Substitutions in a minibinder against a FidL-like membrane protein

The target is a FidL-like membrane protein from Enterobacteriaceae.

Target sequence: MFYNNTQANLTLDFMYSLKKRTGVVSISGTYYVDNKMSGVIRRDVSYVWSENKDSTHFISTDINKVTRDETLSDAVIETVLPDFYVYPGKSISYTILTQGHRGFMFTIGKRPIFFCTH

Starting binder sequence: PSFFLFSIEIELISEETDEDGEIEYIRFRVRISFRLRDDSSSARRSIKELIAAAAFALALLALYQRRDRRQ

In silico complex, binder last:
Amino acid sequence: MFYNNTQANLTLDFMYSLKKRTGVVSISGTYYVDNKMSGVIRRDVSYVWSENKDSTHFISTDINKVTRDETLSDAVIETVLPDFYVYPGKSISYTILTQGHRGFMFTIGKRPIFFCTH
Amino acid sequence: PSFFLFSIEIELISEETDEDGEIEYIRFRVRISFRLRDDSSSARRSIKELIAAAAFALALLALYQRRDRRQ
């Protein structure tokens, strides 16, 4: 019986330019299989963003792998991260609805993220 | 039984302003830890969705910063 299959610890450091509508996320992390380190994720992803009314679109533009440090293949990384972090030209899009005063509020900062379902 | 553990923490690291007091750069740190006890495709899809939610938090912050400035 196989219980402890996969474990990962990831740090994503975002630097977001409001005026230029660009950003960079630096990703570092370790990936474990059966409590043994299987590889390291270490890359910078450049992106641009735009908004249309209540929708925000993020598009990756450049994947800069820190090849001295990164040991995981794109195929493995793709199994746990959206394509946005793996390949250029990939998008993530969100619609943010101001549903008034109750609904779906996320707390950002050092507080936990939660959903309000009423 | 198949399940996973997932934790996420989001922290504002810094805000940098230009000469006019306008916010020019914002830095965030997102820390994610997960453990999959059953390496199924459904669990991996759930992890990918949660990581995508981290980018959603970034989008929300960007929108709030613009709204606050126009206030």

Every structure and binding outcome here comes from a prediction, not a measurement.

The first mutant, Tyr64Lys, is predicted to bind about as well as the starting design, which remains the reference. The binder's helix has no steady target contact through this tyrosine, and lysine only grazes target Asp54.

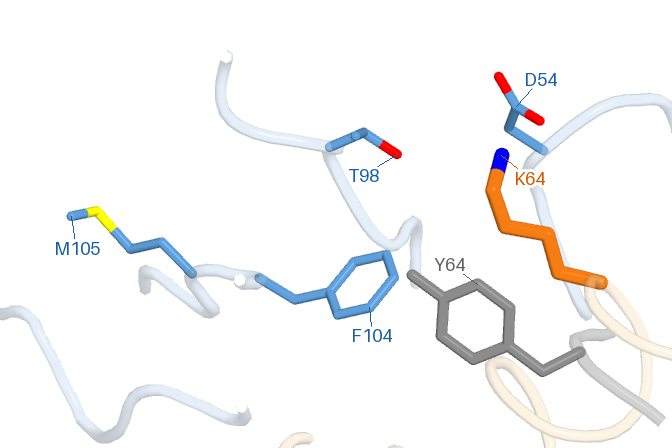
Tyr64Lys, with the old side chain in gray, the new one in orange, and target Asp54, Thr98, Phe104 and Met105 in blue. In every panel, a dashed line is a polar contact in that particular model; the discussion ignores those that don't recur across predictions.

Ile23Phe/Glu24Lys/Ala52Pro/Ala53Gly is predicted to impair binding and is dropped. Binder residue 23 loses target Leu18, Pro52 meets target Leu81, Pro82 and Tyr85, and the backbone hydrogen bond to target Tyr94 passes from residue 52 to 53. Proline and glycine both tend to destabilize helices, a plausible cause, although no substitution is isolated.

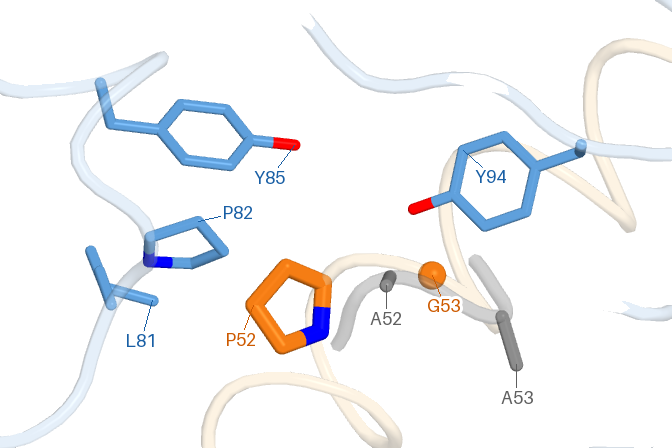
Ala52Pro/Ala53Gly beside target Leu81, Pro82, Tyr85 and Tyr94.

Leu60Tyr is computed to be neutral. Where leucine only brushes target Ile96 from the helix, tyrosine rests against it and hydrogen-bonds to target Glu51. The added contacts bring no clear benefit, and leucine stays.

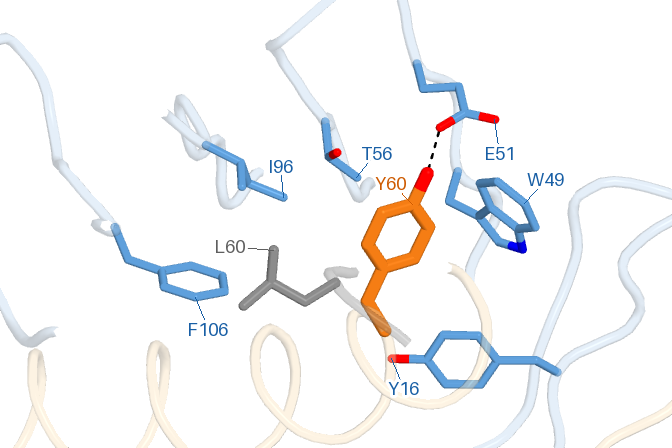
Leu60Tyr among target Trp49, Glu51, Ile96 and Phe106.

Phe34Ile/Lys48His leaves predicted binding about the same. On the binder's second strand, residue 34 keeps its backbone bond to target Ala8 but loses its packing against Ala8 and Val80. On the helix, histidine retains target Thr79 and Val80 but lacks lysine's reach to Glu78, Leu81 and Pro82.

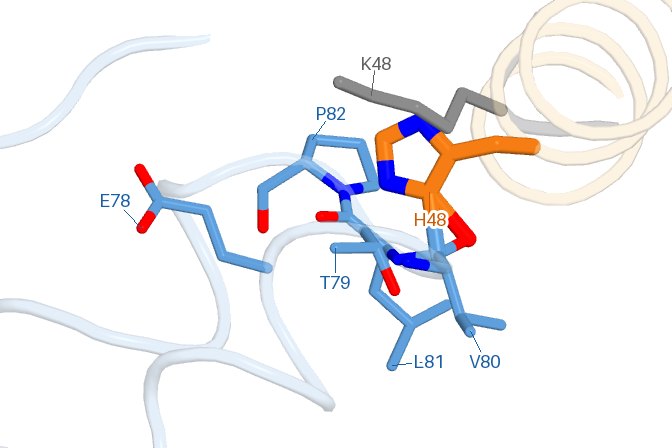
Lys48His beside the target stretch from Glu78 to Pro82.

With Glu24Tyr/Asp38Glu, the design is about as likely to bind, by the model. Strand residue 24 bonds to target Leu18 through its backbone, which tyrosine does too. Loop residue 38 goes from no steady contact to a faint one with target Met1.

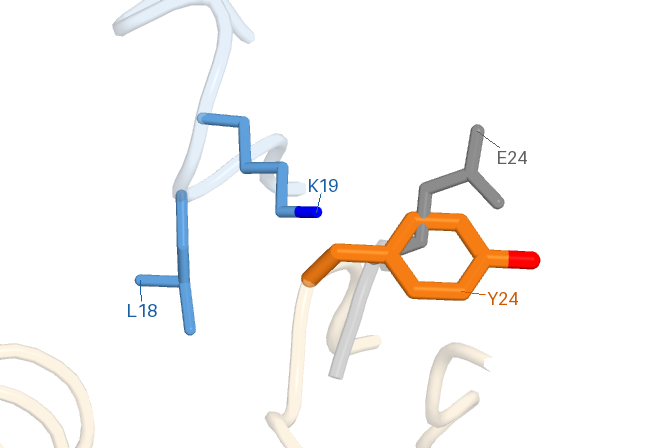
Glu24Tyr near target Leu18 and Lys19.

Leu63Ala/Arg66Lys makes no clear difference to predicted binding. Neither original helix residue holds the target steadily, and their replacements only skim it, Ala63 at target Ile96 and Lys66 at target Glu51 and Lys53.

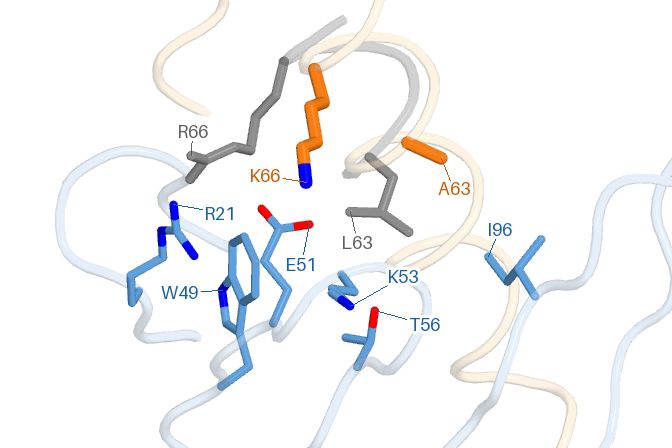
Leu63Ala/Arg66Lys with target Trp49, Glu51, Lys53 and Ile96.

Ile26Leu is computed to be neutral, so the starting design is still the reference. The strand's backbone bond to target Tyr16 survives, while side-chain packing against target Leu18 disappears. New contacts elsewhere, including binder Leu63 with target Trp49, may compensate.

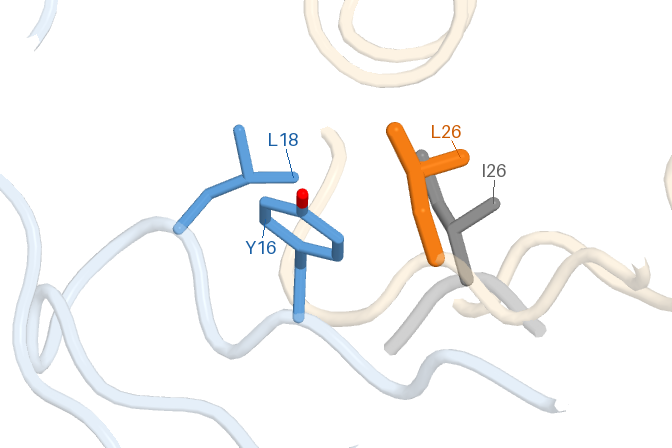
Ile26Leu next to target Tyr16 and Leu18.

Ala59Glu is predicted to improve binding and becomes the reference. Alanine has no steady contact from this helix position, whereas glutamate lies against target Tyr16, Tyr47 and Phe58 and hydrogen-bonds to Tyr47. It probably suits this aromatic patch because its methylene groups can meet the rings while its carboxylate accepts a bond from the tyrosine hydroxyl. Elsewhere, binder Ile23 and Glu24 release target Leu18, and Glu24 bonds to target Ser17 instead.

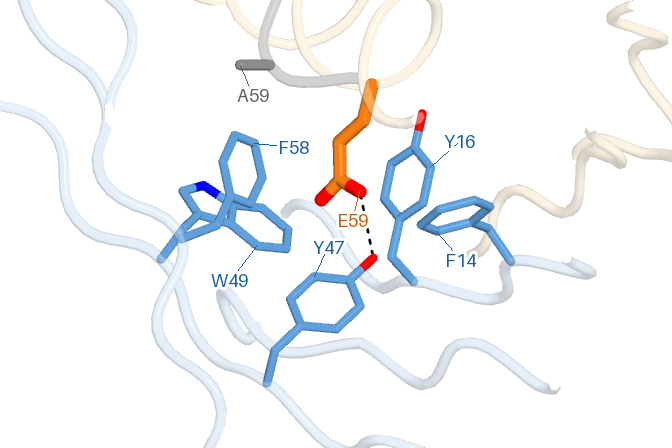
Ala59Glu, with the old binder laid onto the new pose, among target Phe14, Tyr16, Tyr47, Trp49 and Phe58.

Leu36Ile/Leu63Ile is computed to be favorable, and both substitutions carry forward. Strand residue 36 keeps target Thr6 but loses a backbone bond to target Asn5. Helix residue 63 stays against target Trp49 and Phe58, trading Leu18 for Glu51. Isoleucine's preference for strands might help at 36, or its shape might fit better at 63; this mutant cannot separate the two.

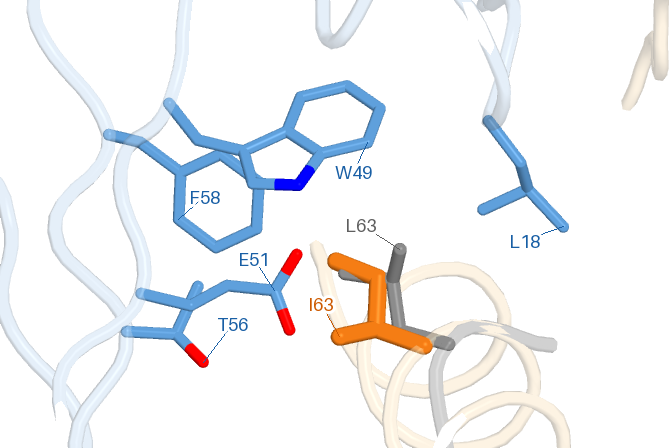
Leu63Ile with target Leu18, Trp49, Glu51 and Phe58.

Ile26Val/Ser33Thr/Asp38Asn/Tyr64Lys is more likely to bind, by the model, and takes over as the reference. Val26 keeps target Tyr16 but loses Leu18, and Thr33 preserves the hydrogen bond to target Asn9. Asn38 settles against target Tyr3, which aspartate only grazes, while Lys64 lies against target Ile96 and Phe104 as tyrosine does. Binder Asp39 also gains packing with target Asn4. A better-seated loop or threonine's strand preference could contribute, but the credit belongs to the group.

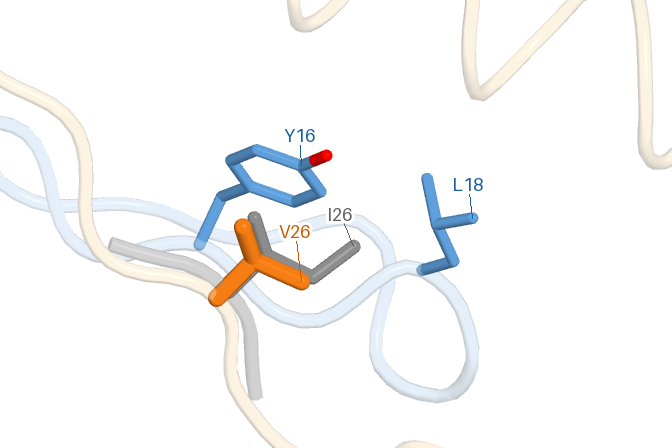
Ile26Val beside target Tyr16 and Leu18.

Leu61Phe has little effect on predicted binding and is not kept. Leucine reaches from the helix to target Phe104 and Phe106, while phenylalanine finds no steady partner, suggesting that this packing is dispensable.

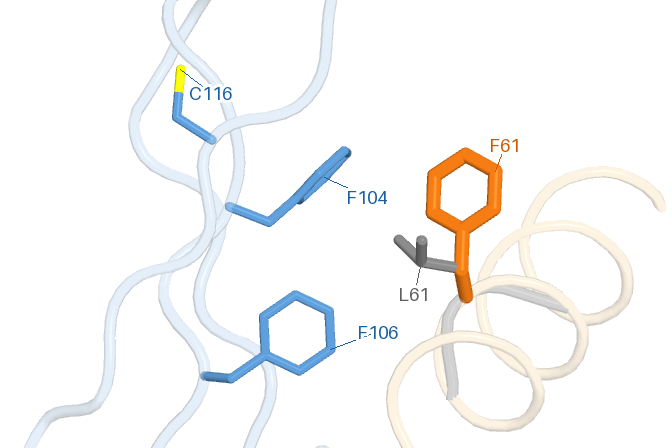
Leu61Phe near target Phe104, Phe106 and Cys116.

For Glu24Val/Leu50Lys, the computed outcome is neutral. Binder residue 24 exchanges its backbone hydrogen bond to target Ser17 for glancing contacts, and helix residue 50 has no steady target contact as either leucine or lysine.

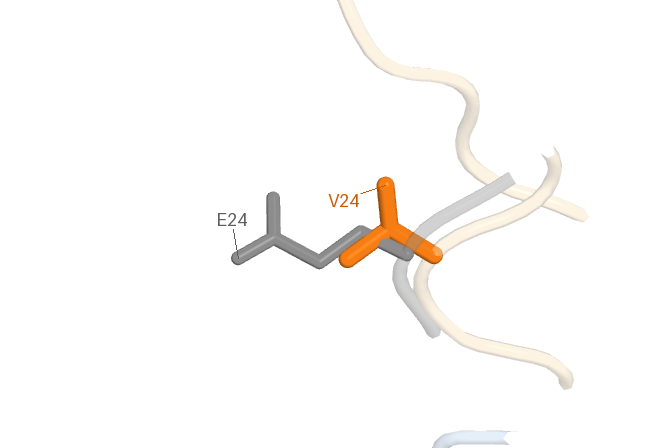
Glu24Val, with no target residue close enough to be drawn.

Arg31Leu/Arg44Leu is predicted to impair binding severely and is discarded. On the strand, Leu31 still touches target Thr11 but loses arginine's hydrogen bond. On the helix, Arg44 hydrogen-bonds to target Thr6, Tyr31 and Thr79, whereas leucine merely brushes Thr79 and Val80. Binder Asp39 also loses its backbone pairing with target Asn4. The broken polar network around residue 44 is a likely cause, though either substitution could contribute.

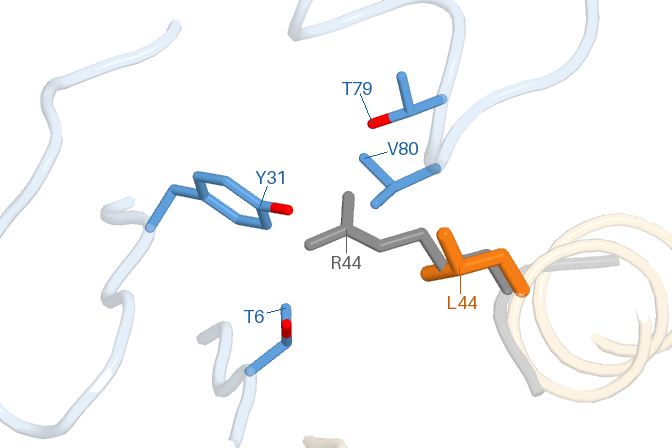
Arg44Leu among target Thr6, Tyr31, Thr79 and Val80.

Glu24Val alone leaves the design about as likely to bind, by the model. This time the backbone bond to target Ser17 persists, consistent with a position where the side chain matters little. Binder Asp18 loses its salt bridge to target Lys19 without evident cost.

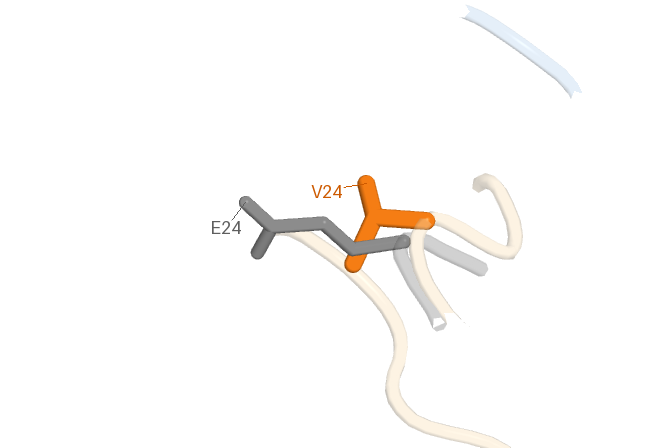
Glu24Val, with no target residue within drawing range.

Leu60Ala is computed to be neither favorable nor unfavorable. The smaller side chain keeps target Phe58 and Tyr94 but gives up Thr56 and Phe106. New backbone hydrogen bonds from binder Ala53 and Phe56 to target Tyr94 may offset the loss.

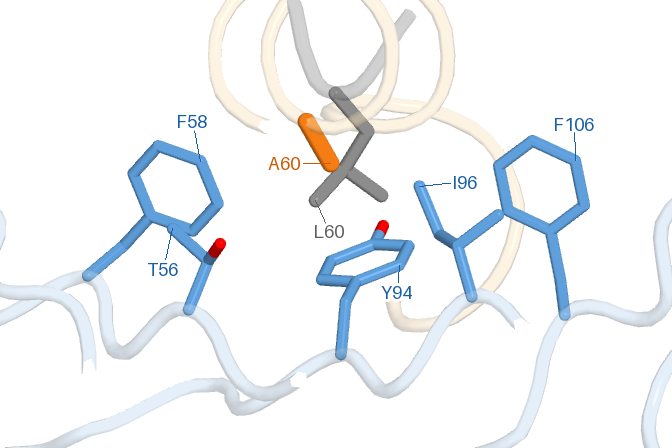
Leu60Ala with target Thr56, Phe58, Tyr94 and Phe106.

With Arg35Phe/Phe56Leu, predicted binding holds steady. Strand residue 35 gives up its hydrogen bond to target Gln7 and leans on target Asn5. On the helix, Leu56 retains target Phe14, Phe58 and Tyr94 but not Tyr47 or Phe84, so a smaller hydrophobic residue may be enough here.

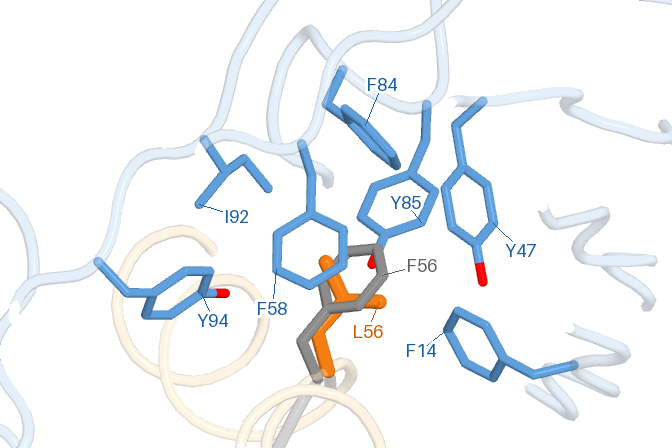
Phe56Leu among target Phe14, Tyr47, Phe58, Phe84 and Tyr94.

Arg66Gly is predicted neither to improve nor to impair binding. Removing the side chain ends a contact with target Leu18, which apparently adds little. Glycine may be tolerable this near the binder's end.

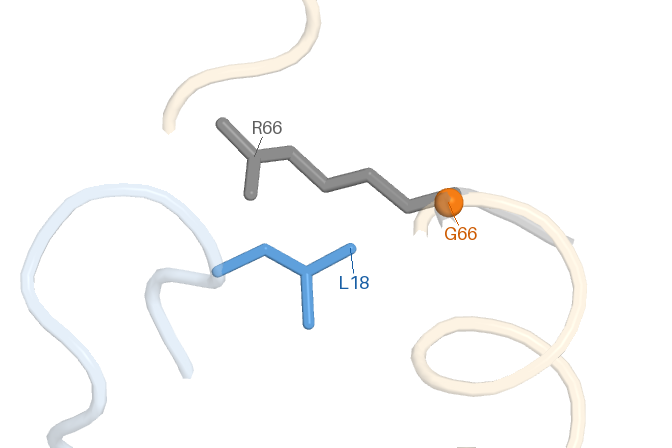
Arg66Gly beside target Leu18.

Arg44Glu is computed to be strongly unfavorable, and arginine stays. The shorter, oppositely charged glutamate loses the hydrogen bonds to target Thr6, Tyr31 and Thr79, keeping only a faint touch on Thr79. Binder Asp39 again comes unpaired from target Asn4. This single substitution isolates position 44 and suggests that arginine's reach and hydrogen-bond donors also help seat the neighboring binder loop.

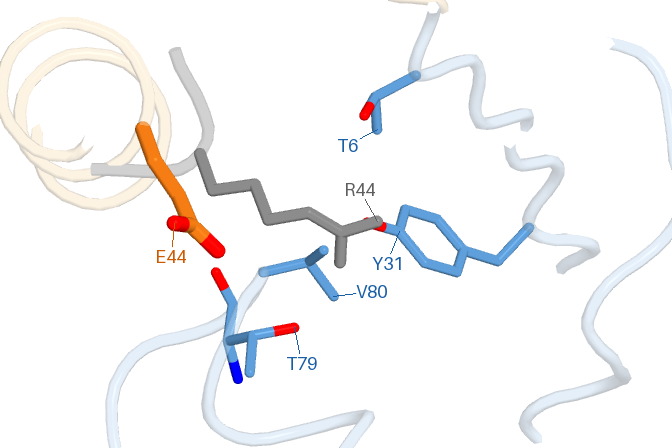
Arg44Glu with target Thr6, Tyr31, Thr79 and Val80.

Leu61Tyr/Lys64Tyr is neutral for predicted binding, and the reference stands. Like phenylalanine, tyrosine at 61 loses target Phe104 and Phe106. At 64, either lysine's long chain or tyrosine's ring can lie against target Ile96 and Phe104.

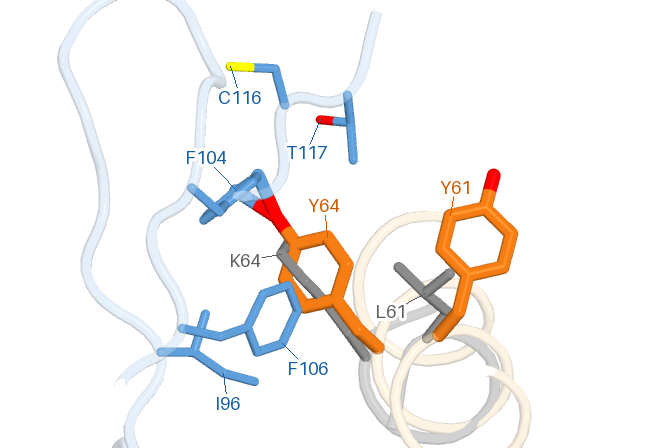
Leu61Tyr/Lys64Tyr near target Ile96, Phe104 and Phe106.

The best design overall carries Ile26Val/Ser33Thr/Leu36Ile/Asp38Asn/Ala59Glu/Leu63Ile/Tyr64Lys. By the model, it is far more likely to bind than the starting design, and its interface is predicted with confidence.

Final binder sequence: PSFFLFSIEIELISEETDEDGEIEYVRFRVRITFRIRNDSSSARRSIKELIAAAAFALELLAIKQRRDRRQ

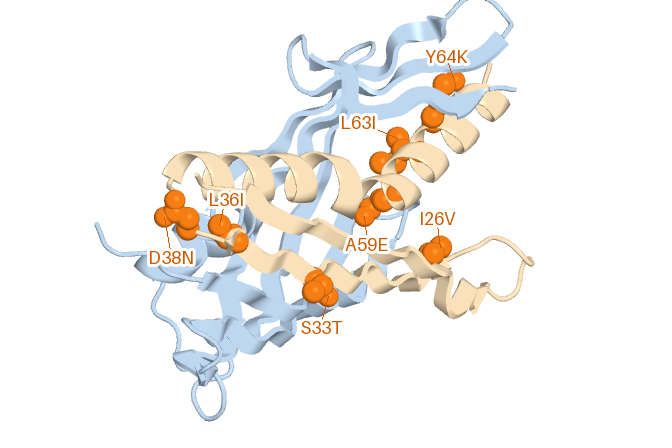
The final complex, with the target in pale blue, the binder in pale orange, and side chains that differ from the start as orange spheres.

Against this target, the predictions favor a binder that pairs a strand with the target's strand and lays a helix alongside. Binder residues 26 to 36 make alternating backbone bonds from target Tyr16 down to Thr6, and strand-friendly valine, isoleucine and threonine are all accommodated in this segment.

The clearest side-chain preferences lie on the binder's helix. Position 44 favors arginine, a long hydrogen-bond donor that reaches target Thr6, Tyr31 and Thr79. Position 59 favors glutamate over alanine, meeting the target's aromatic rings and bonding to its Tyr47. Hydrophobic residues at binder positions 56 and 63 cover the surrounding aromatic surface, while positions 24, 60, 61, 64 and 66 tolerate varied side chains.

The predictions argue against an acidic residue at binder position 44 and, less directly, against leucine there or proline and glycine together at 52 and 53. They also caution against judging a substitution by added contacts alone, since several such gains leave computed binding unchanged.